# Interface substitutions in a minibinder against a SPOR domain-containing protein

The binder covered a charged loop, part of the neighbouring strands and the C-terminal tyrosine of a SPOR domain-containing protein from Limnohabitans sp. Bal53. All structures and outcomes were computed, and none was confirmed by experiment.

Target sequence: MDSVAPAVSADPSRFDYPDDGRRRVIQVGVFVENSQARSLRQRLLRNGIATLVNVATVQGERSIRIRVGPFTKAAELQSKIDEIKAMGLDARVLTY

Starting binder, 85 residues: MSARERRRAIRRRIRELRRYIRETQREIREAQRRARELRRQLRSAGGEAAAEIRDELNEIAFILAFLYDRLRYLRRKLAEALAAL

Predicted structure:
């Protein structure tokens, strides 16, 4: 049985969240300055955790959001939360 | 899996995607309506009340950006499913 994706090679075990376009990510840090964001990203990478960077301007102020994911399976999300918390970092789950 | 079974699965996915698109479009309309209401209230607001309204408008703009991204994703997935049918 193919996964939720309509493709010949779809992996049926790829999702346990609906493939509904919502993104489920862990936000680890929010910064104004590039250097702080870079430092966190480097620390996460040294521990085998790849990051996504989202940059936005909110009320004229730069906001650099460091995120991990996206996650399509709840068990993987929880495991990564535990990993990040074990590093002494906060892990805020966002669903968009 | 037979070709018939594959096509049936694709049709189910198409119906699902159309539902998600309609839901997302509804959320966009509701957010836009709320923003219009807040902009009307802002015209007669001052001080802390005006600041609170501007904060809510900023949050709605943030949410709308994600809703448009979601709609773009869903439309892409729908086009892929239709092409695979």
């Amino acid at each position: 049985m193919d996964s939720v994706a309509p493709a010949v090679s779809a992996d049926p075990s790829r999702f346990d969240y609906p493939d509904d376009g919502r993104r489920r990510v862990i936000q680890v840090g929010v910064f104004v300055e590039n250097s702080q964001a870079r430092s966190l990203r480097q620390r996460l990478l040294r521990n085998g955790i790849a990051t996504l960077v989202n940059v936005a301007t909110v009320q004229g102020e730069r906001s650099i959001r460091i995120r991990v994911g996206p996650f399509t399976k709840a068990a993987e999300l929880q495991s990564k939360i535990d990993e990040i918390k074990a590093m002494g970092l906060d892990a805020r789950v966002l669903t968009y | 899996m037979s070709a018939r079974e594959r096509r049936r699965a694709i049709r189910r996915r198409i119906r699902e995607l159309r539902r998600y698109i309609r839901e997302t479009q509804r959320e966009i309309r509701e957010a836009q309506r709320r923003a219009r209401e807040l902009r009307r209230q802002l015209r007669s607001a001052g001080g802390e009340a005006a600041a609170e309204i501007r904060d809510e408008l900023n949050e709605i703009a943030f949410i709308l950006a994600f809703l448009y991204d979601r709609l773009r994703y869903l439309r892409r997935k729908l086009a892929e499913a239709l092409a695979a049918l």

On the binder's first helix, R13, Y20 and E27 met target D19, D20 and R22, respectively. The second helix reached the same loop and extended across target Y96, R65 and Q59. Each trial applied substitutions to the template, the best design up to that point. Substituted positions always belong to the binder.

## Contacts along the charged loop

Trial 1 changed R to K at position 13, F to K at position 66 and L to G at position 74. The variant's predicted grip was far looser than before. In the template, R13 formed a salt bridge and backbone hydrogen bond with target D19, F66 lay against target R23 and Y96, and L74 touched target D20. The variant had no reliable placement; a lysine near target R23 and a helix-weakening glycine were both plausible liabilities.

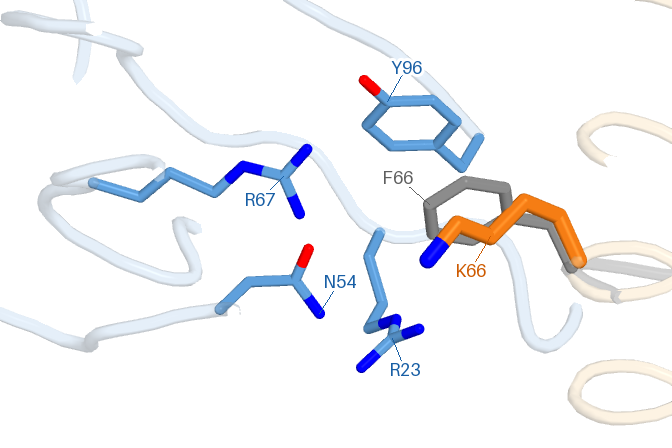
F to K at position 66, overlaid on the template pose near target R23 and Y96, with the old side chain gray, the new one orange and target residues blue. The close-ups each come from a single predicted structure, whose polar contacts are dashed; only those that persist from model to model count as bonds in the text.

Trial 2 changed F to M at position 66, D to Y at position 69 and R to W at position 70. In the prediction, this appeared to compromise binding severely. It removed the charge that paired D69 with target R23 and replaced R70, which hydrogen-bonded to the backbone of target Y96. The new contacts were uncertain.

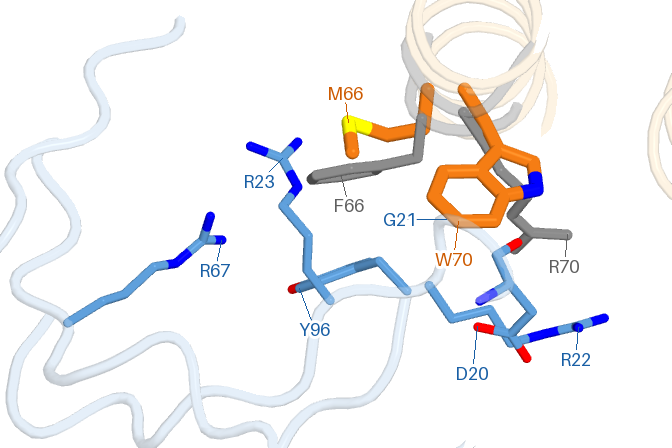
R to W at position 70 and F to M at position 66, overlaid near target R22, R23 and Y96.

Trial 3 changed E to S at position 27, D to A at position 69 and Y to F at position 73. Versus the template, modelled binding was far worse. The new side chains could not reproduce the salt bridges to target R22 and R23 or the hydrogen bond to target D19, which may explain why no dependable pose emerged.

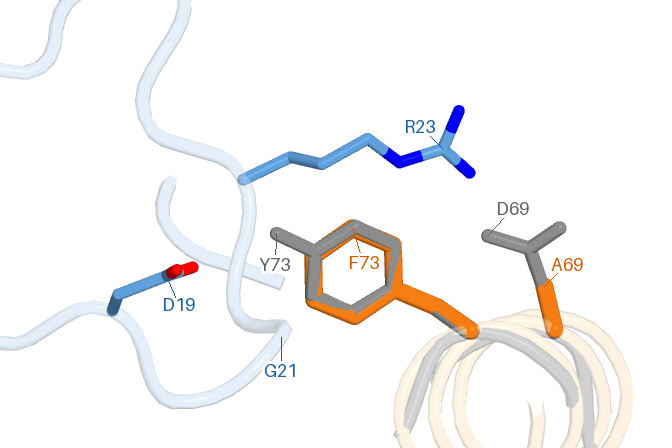
Y to F at position 73 and D to A at position 69, overlaid near target D19, G21 and R23.

Trial 4 changed M to R at position 1, E to W at position 27 and A to M at position 81. The variant was predicted to lose much of its affinity. Its placement was unresolved, but of the replaced residues only E27 had steadily engaged the target, making its lost salt bridge to target R22 the likeliest cause.

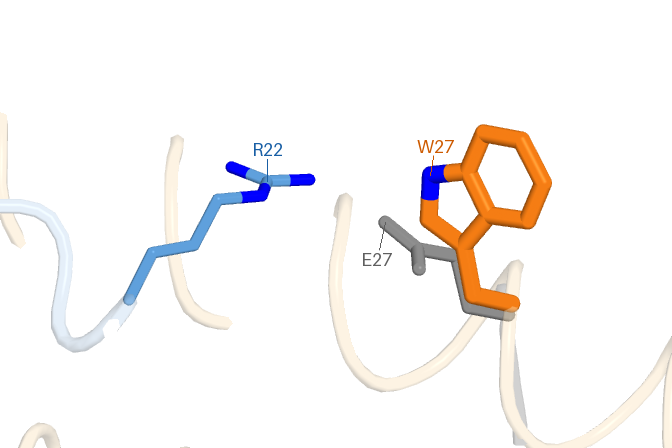
E to W at position 27, overlaid near target R22.

## The strands, the terminal tyrosine and the loop edge

Trial 5 changed E to W at position 27, N to L at position 58 and F to T at position 62. This binder was expected to bind far less avidly than the template. The partner of target R22 was again missing, and a small threonine replaced the ring resting on target R65 and Y96. N58 had only grazed target Q59. No clear binding mode was found.

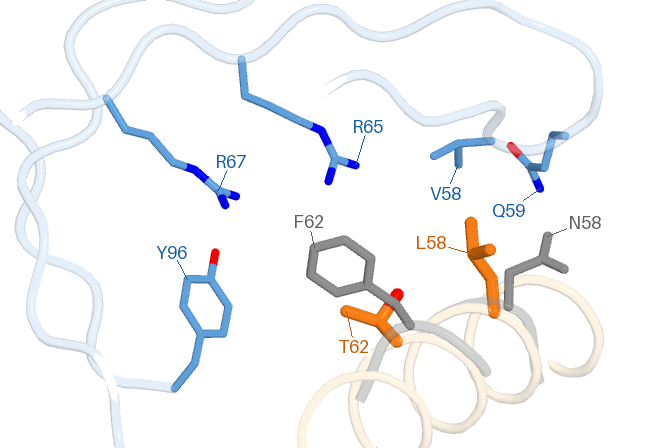
F to T at position 62 and N to L at position 58, overlaid near target Q59, R65 and Y96.

Trial 6 changed Y to I at position 20, F to L at position 62 and E to A at position 80. The computed grip loosened greatly. E80 had no lasting contact, so the loss of aromatic surface against target D20, R65 and Y96 probably mattered more, although the variant's pose was uncertain.

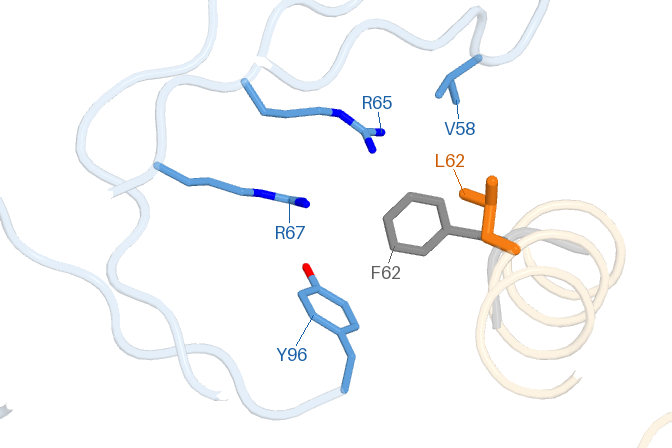
F to L at position 62, overlaid near target R65 and Y96.

Trial 7 changed R to Y at position 13, N to L at position 58 and E to M at position 80. As modelled, these substitutions appeared to impair binding badly. Positions 58 and 80 had offered little or no contact, whereas tyrosine could not replace the charge pairing of R13 with target D19. That loss may have left the binder without a settled position.

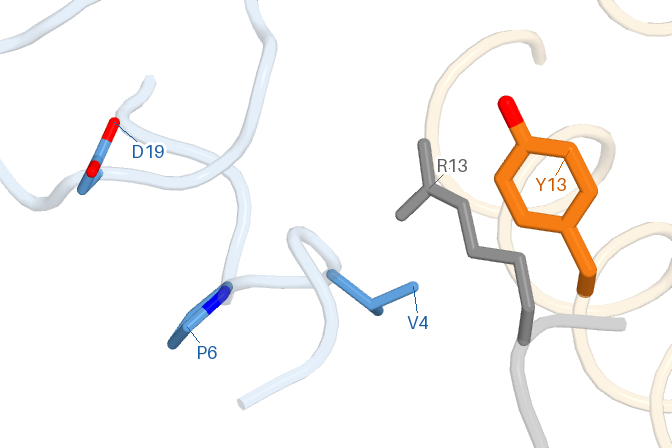
R to Y at position 13, with target V4, P6 and D19.

Trial 8 changed N to Q at position 58, F to W at position 62 and E to M at position 80. Relative to the template, predicted binding was much worse. Of these residues, only F62 had packed appreciably, against target R65 and Y96. Tryptophan may have fitted poorly there despite being aromatic, but no trustworthy pose was available to show it.

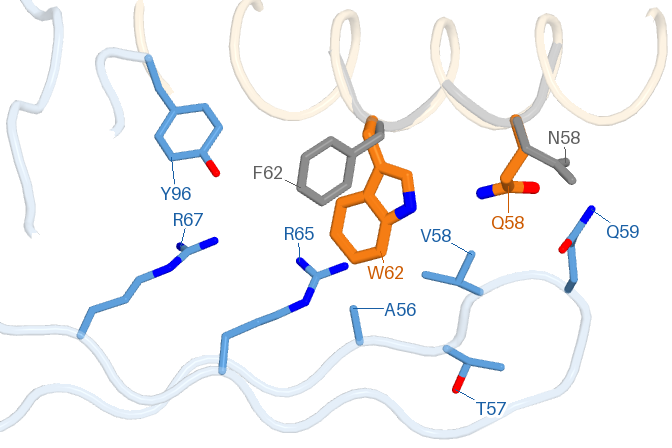
F to W at position 62 and N to Q at position 58, overlaid near target Q59, R65 and Y96.

Trial 9 changed N to Q at position 58, F to K at position 62 and R to L at position 70. A large loss of affinity was predicted. R70 had lain along target G21 and R22 and bonded to the backbone of target Y96, while lysine at position 62 would bring positive charge toward target R65. Either change could account for the unresolved pose.

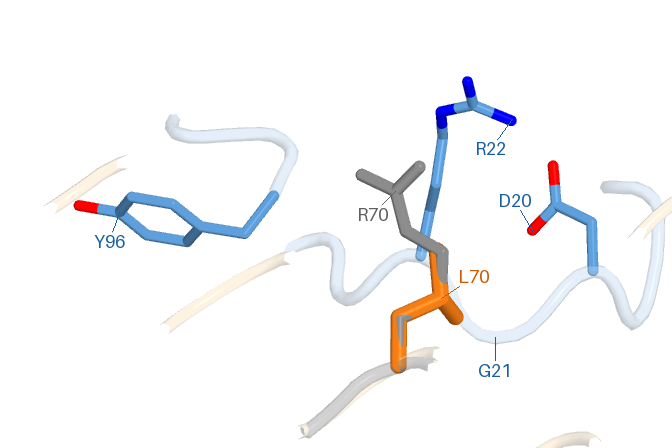
R to L at position 70, overlaid near target G21, R22 and Y96.

Trial 10 changed F to K at position 62, Y to R at position 73 and A to F at position 81. The variant was expected to bind much less avidly than the template. It gave up both the F62 ring and Y73, which had hydrogen-bonded to target D19 and covered target G21. A81 had no steady partner, and the new contacts could not be assigned.

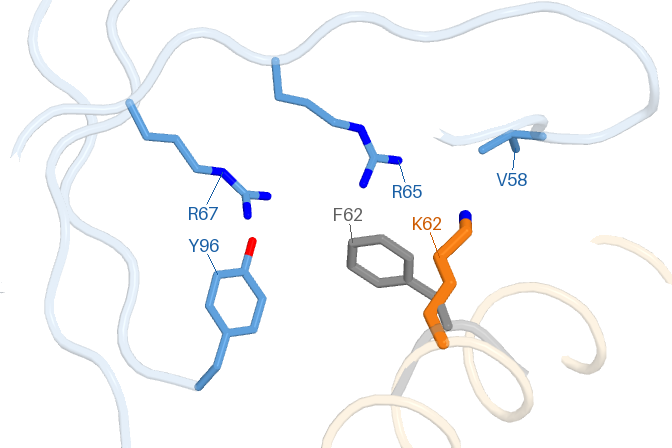
F to K at position 62, overlaid near target R65, R67 and Y96.

## The surface between target R23 and Y96

Trial 11 changed Q to R at position 25, F to I at position 66 and E to I at position 80. The predicted grip was looser than before. Of the replaced residues, only F66 had steady contacts, with target R23 and Y96. A short, branched isoleucine may have spanned them poorly, though the variant could not be placed reliably.

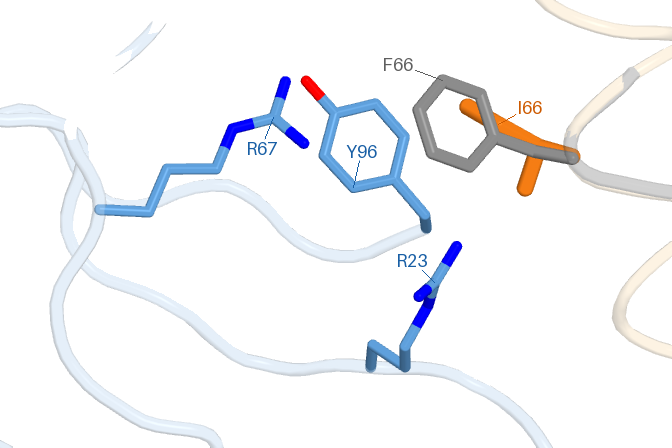
F to I at position 66, overlaid near target R23 and Y96.

Trial 12 changed E to Q at position 48, F to M at position 66 and L to N at position 74. In the prediction, this appeared to boost binding greatly, and the variant became the template. M66 retained the packing against target R23 and Y96 and also reached target P70. N74 hydrogen-bonded to the backbone of target D20, where leucine had only packed, and Q48 newly brushed target Q59 and G60.

The pose also shifted, bringing binder A51 against target T57, binder I60 against target V4 and binder E59 into a hydrogen bond with target Y96. A flexible methionine and a polar amide plausibly suited these surfaces, but neither was tested alone. M66 had also been present in trial 2, where the accompanying substitutions may have masked any benefit.

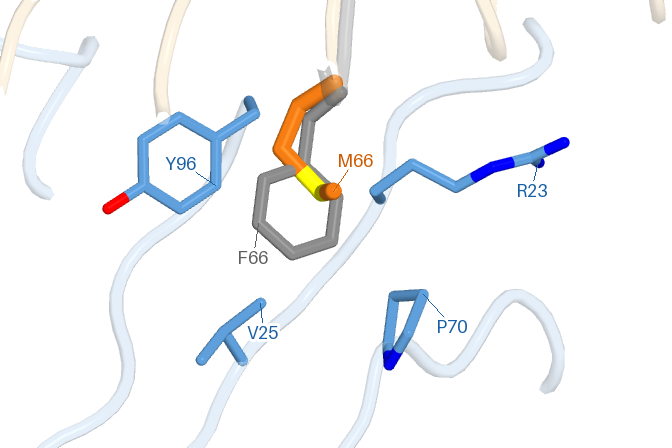
F to M at position 66, with the earlier binder laid onto the variant's pose near target R23, P70 and Y96.

## The strand edge and the loop backbone

Trial 13 changed Y to D at position 20, E to F at position 59 and R to F at position 70. Against the new template, modelled binding was far worse. E59 had formed a salt bridge with target R67, and both E59 and R70 had hydrogen-bonded to target Y96; phenylalanine side chains could do neither. Aspartate at position 20 may also have repelled target D20. No pose was well supported.

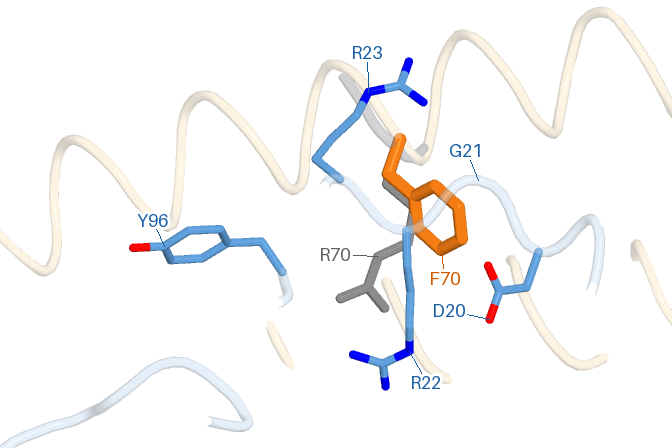
R to F at position 70, overlaid near target G21, R22 and Y96.

Trial 14 changed Y to M at position 20, D to N at position 55 and E to D at position 59. Affinity was predicted to fall sharply. Y20 had rested on target D20, while D55 had packed against target A56 and T57 and bonded to the latter's backbone. The new arrangement was uncertain, but neutralizing position 55 or shortening the reach of position 59 toward target R67 could have been costly, conservative as both changes were.

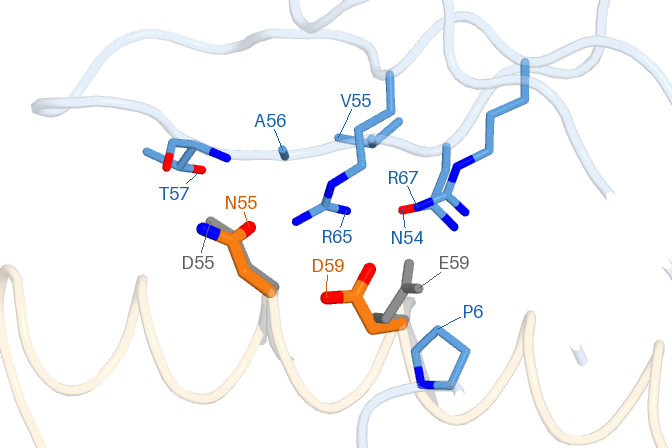
D to N at position 55 and E to D at position 59, overlaid near target A56, T57 and R67.

Trial 15 changed E to Q at position 52, D to F at position 69 and N to A at position 74. This binder was expected to bind far less avidly than the template. F69 traded the salt bridge with target R23 for packing against target G21 and R23, A74 lost the bond to target D20, and Q52 only skimmed target T57.

In the shifted pose, binder Y20 gained hydrogen bonds to target D20 and R22, and binder D55 reached target V55, but binder R13 lost its hold on target D19. The losses at target D19 and D20 probably outweighed the gains.

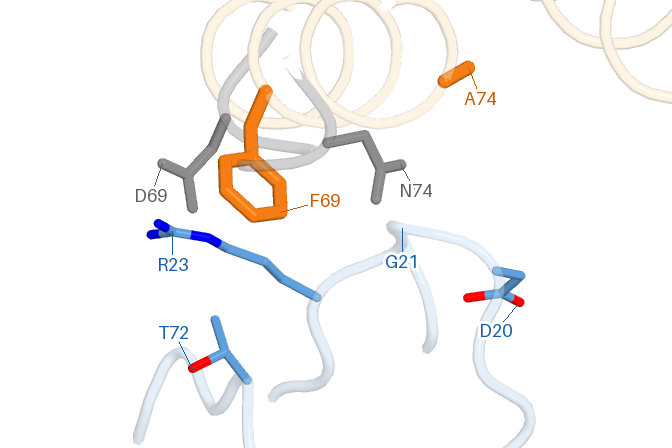
D to F at position 69 and N to A at position 74, with target D20, G21 and R23.

## Contacts around target G21, R22 and R23

Trial 16 changed R to Q at position 34, D to W at position 69 and R to A at position 72. The predicted grip was tighter than before, and all three substitutions passed into the template. W69 packed against target G21 and R23 in place of the salt bridge, and binder E59 gained a hydrogen bond to target N54. Position 72 had no steady contact before or after. Binder positions 34 and 60 lost contact with target V4, F62 with target V25, and I63 with target A5.

A broad indole can lie against glycine and arginine, which may have helped. However, phenylalanine had reached the same residues in trial 15, and the differing companion substitutions prevented a direct comparison of the rings.

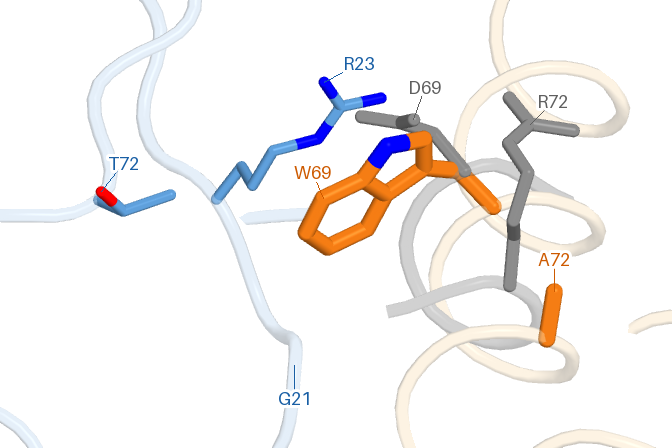
D to W at position 69 and R to A at position 72, with target G21, R23 and T72.

Trial 17 changed E to Q at position 27, Y to I at position 73 and N to A at position 74. As computed, this appeared to weaken binding severely. The replaced residues had supplied the salt bridge to target R22 and hydrogen bonds to target D19 and D20. Without them, the loop was probably held too loosely to define a pose.

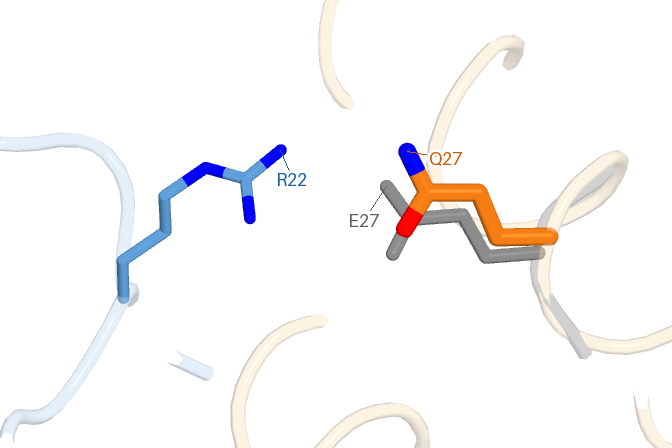
E to Q at position 27, overlaid near target R22.

Trial 18 changed D to T at position 55, N to I at position 58 and W to D at position 69. Compared with the template, predicted binding was far worse. The variant lacked both the aspartate bonded to target T57 and the indole on target G21 and R23; N58 had only brushed target N54 and V55. Two beta-branched residues may also have weakened the helix. The placement remained doubtful.

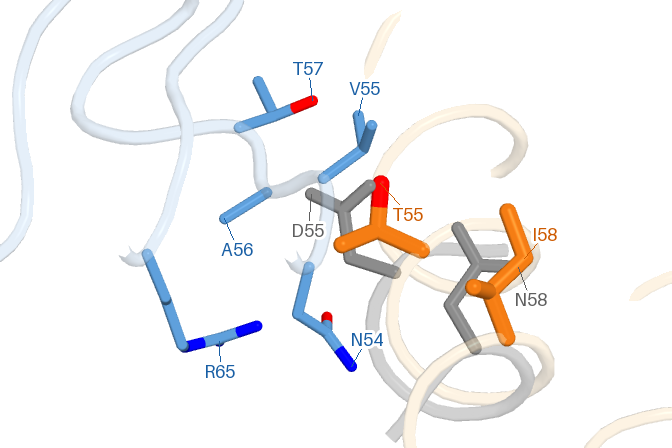
D to T at position 55 and N to I at position 58, overlaid near target N54, V55, A56 and T57.

Trial 19 changed W to D at position 69, R to Y at position 70 and A to E at position 79. The variant was predicted to lose a great deal of affinity. Its contacts were unresolved, but earlier templates had tolerated D69, and A79 had no steady partner. Suspicion therefore fell on the loss of R70 and its bond to target Y96.

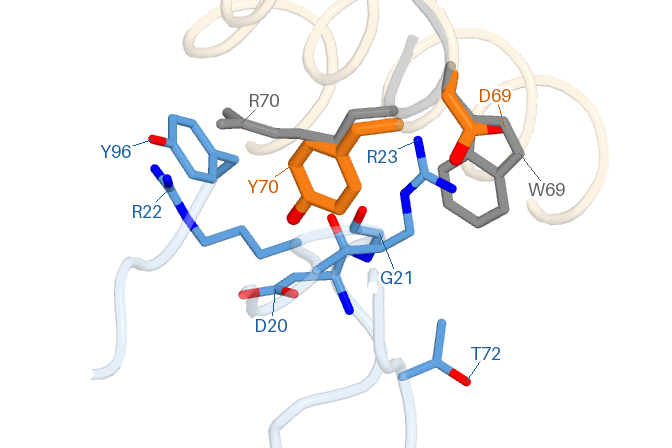
R to Y at position 70 and W to D at position 69, overlaid near target G21, R22, R23 and Y96.

## The whole interface

The best design came from trial 16 and was predicted to bind far better than the starting binder, with a confidently modelled interface. It carried Q48, M66 and N74 from trial 12, together with Q34, W69 and A72.

Final sequence: MSARERRRAIRRRIRELRRYIRETQREIREAQRQARELRRQLRSAGGQAAAEIRDELNEIAFILAMLYWRLAYNRRKLAEALAAL

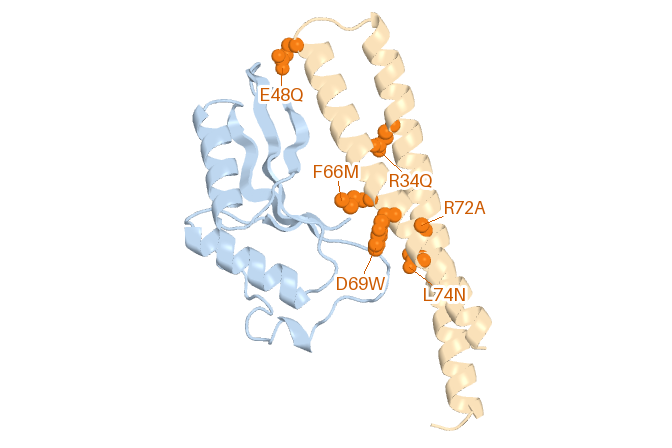
The final complex, with the target pale blue, the binder pale orange and side chains that differ from the start as orange spheres.

Because substitutions always came in groups, preferences at single positions remain inferences. Along the loop, the predictions favored matched charges and hydrogen-bonding groups: binder R13 and Y73 for target D19, binder N74 for the backbone of target D20, and binder E27 for target R22. At the strands they favored acids, with binder D55 at target T57 and binder E59 reaching target N54, R67 and Y96.

For packing, they favored binder Y20 on target D20, W69 over target G21 and R23, and F62, I63 and a flexible M66 around target Y96. Binder R70, bonded to the backbone of target Y96, appeared worth retaining despite the like charge of target R22 nearby. The predictions disfavored designs that stripped these polar anchors, replaced F62, or put lysine at position 62 or 66 beside the target's arginines.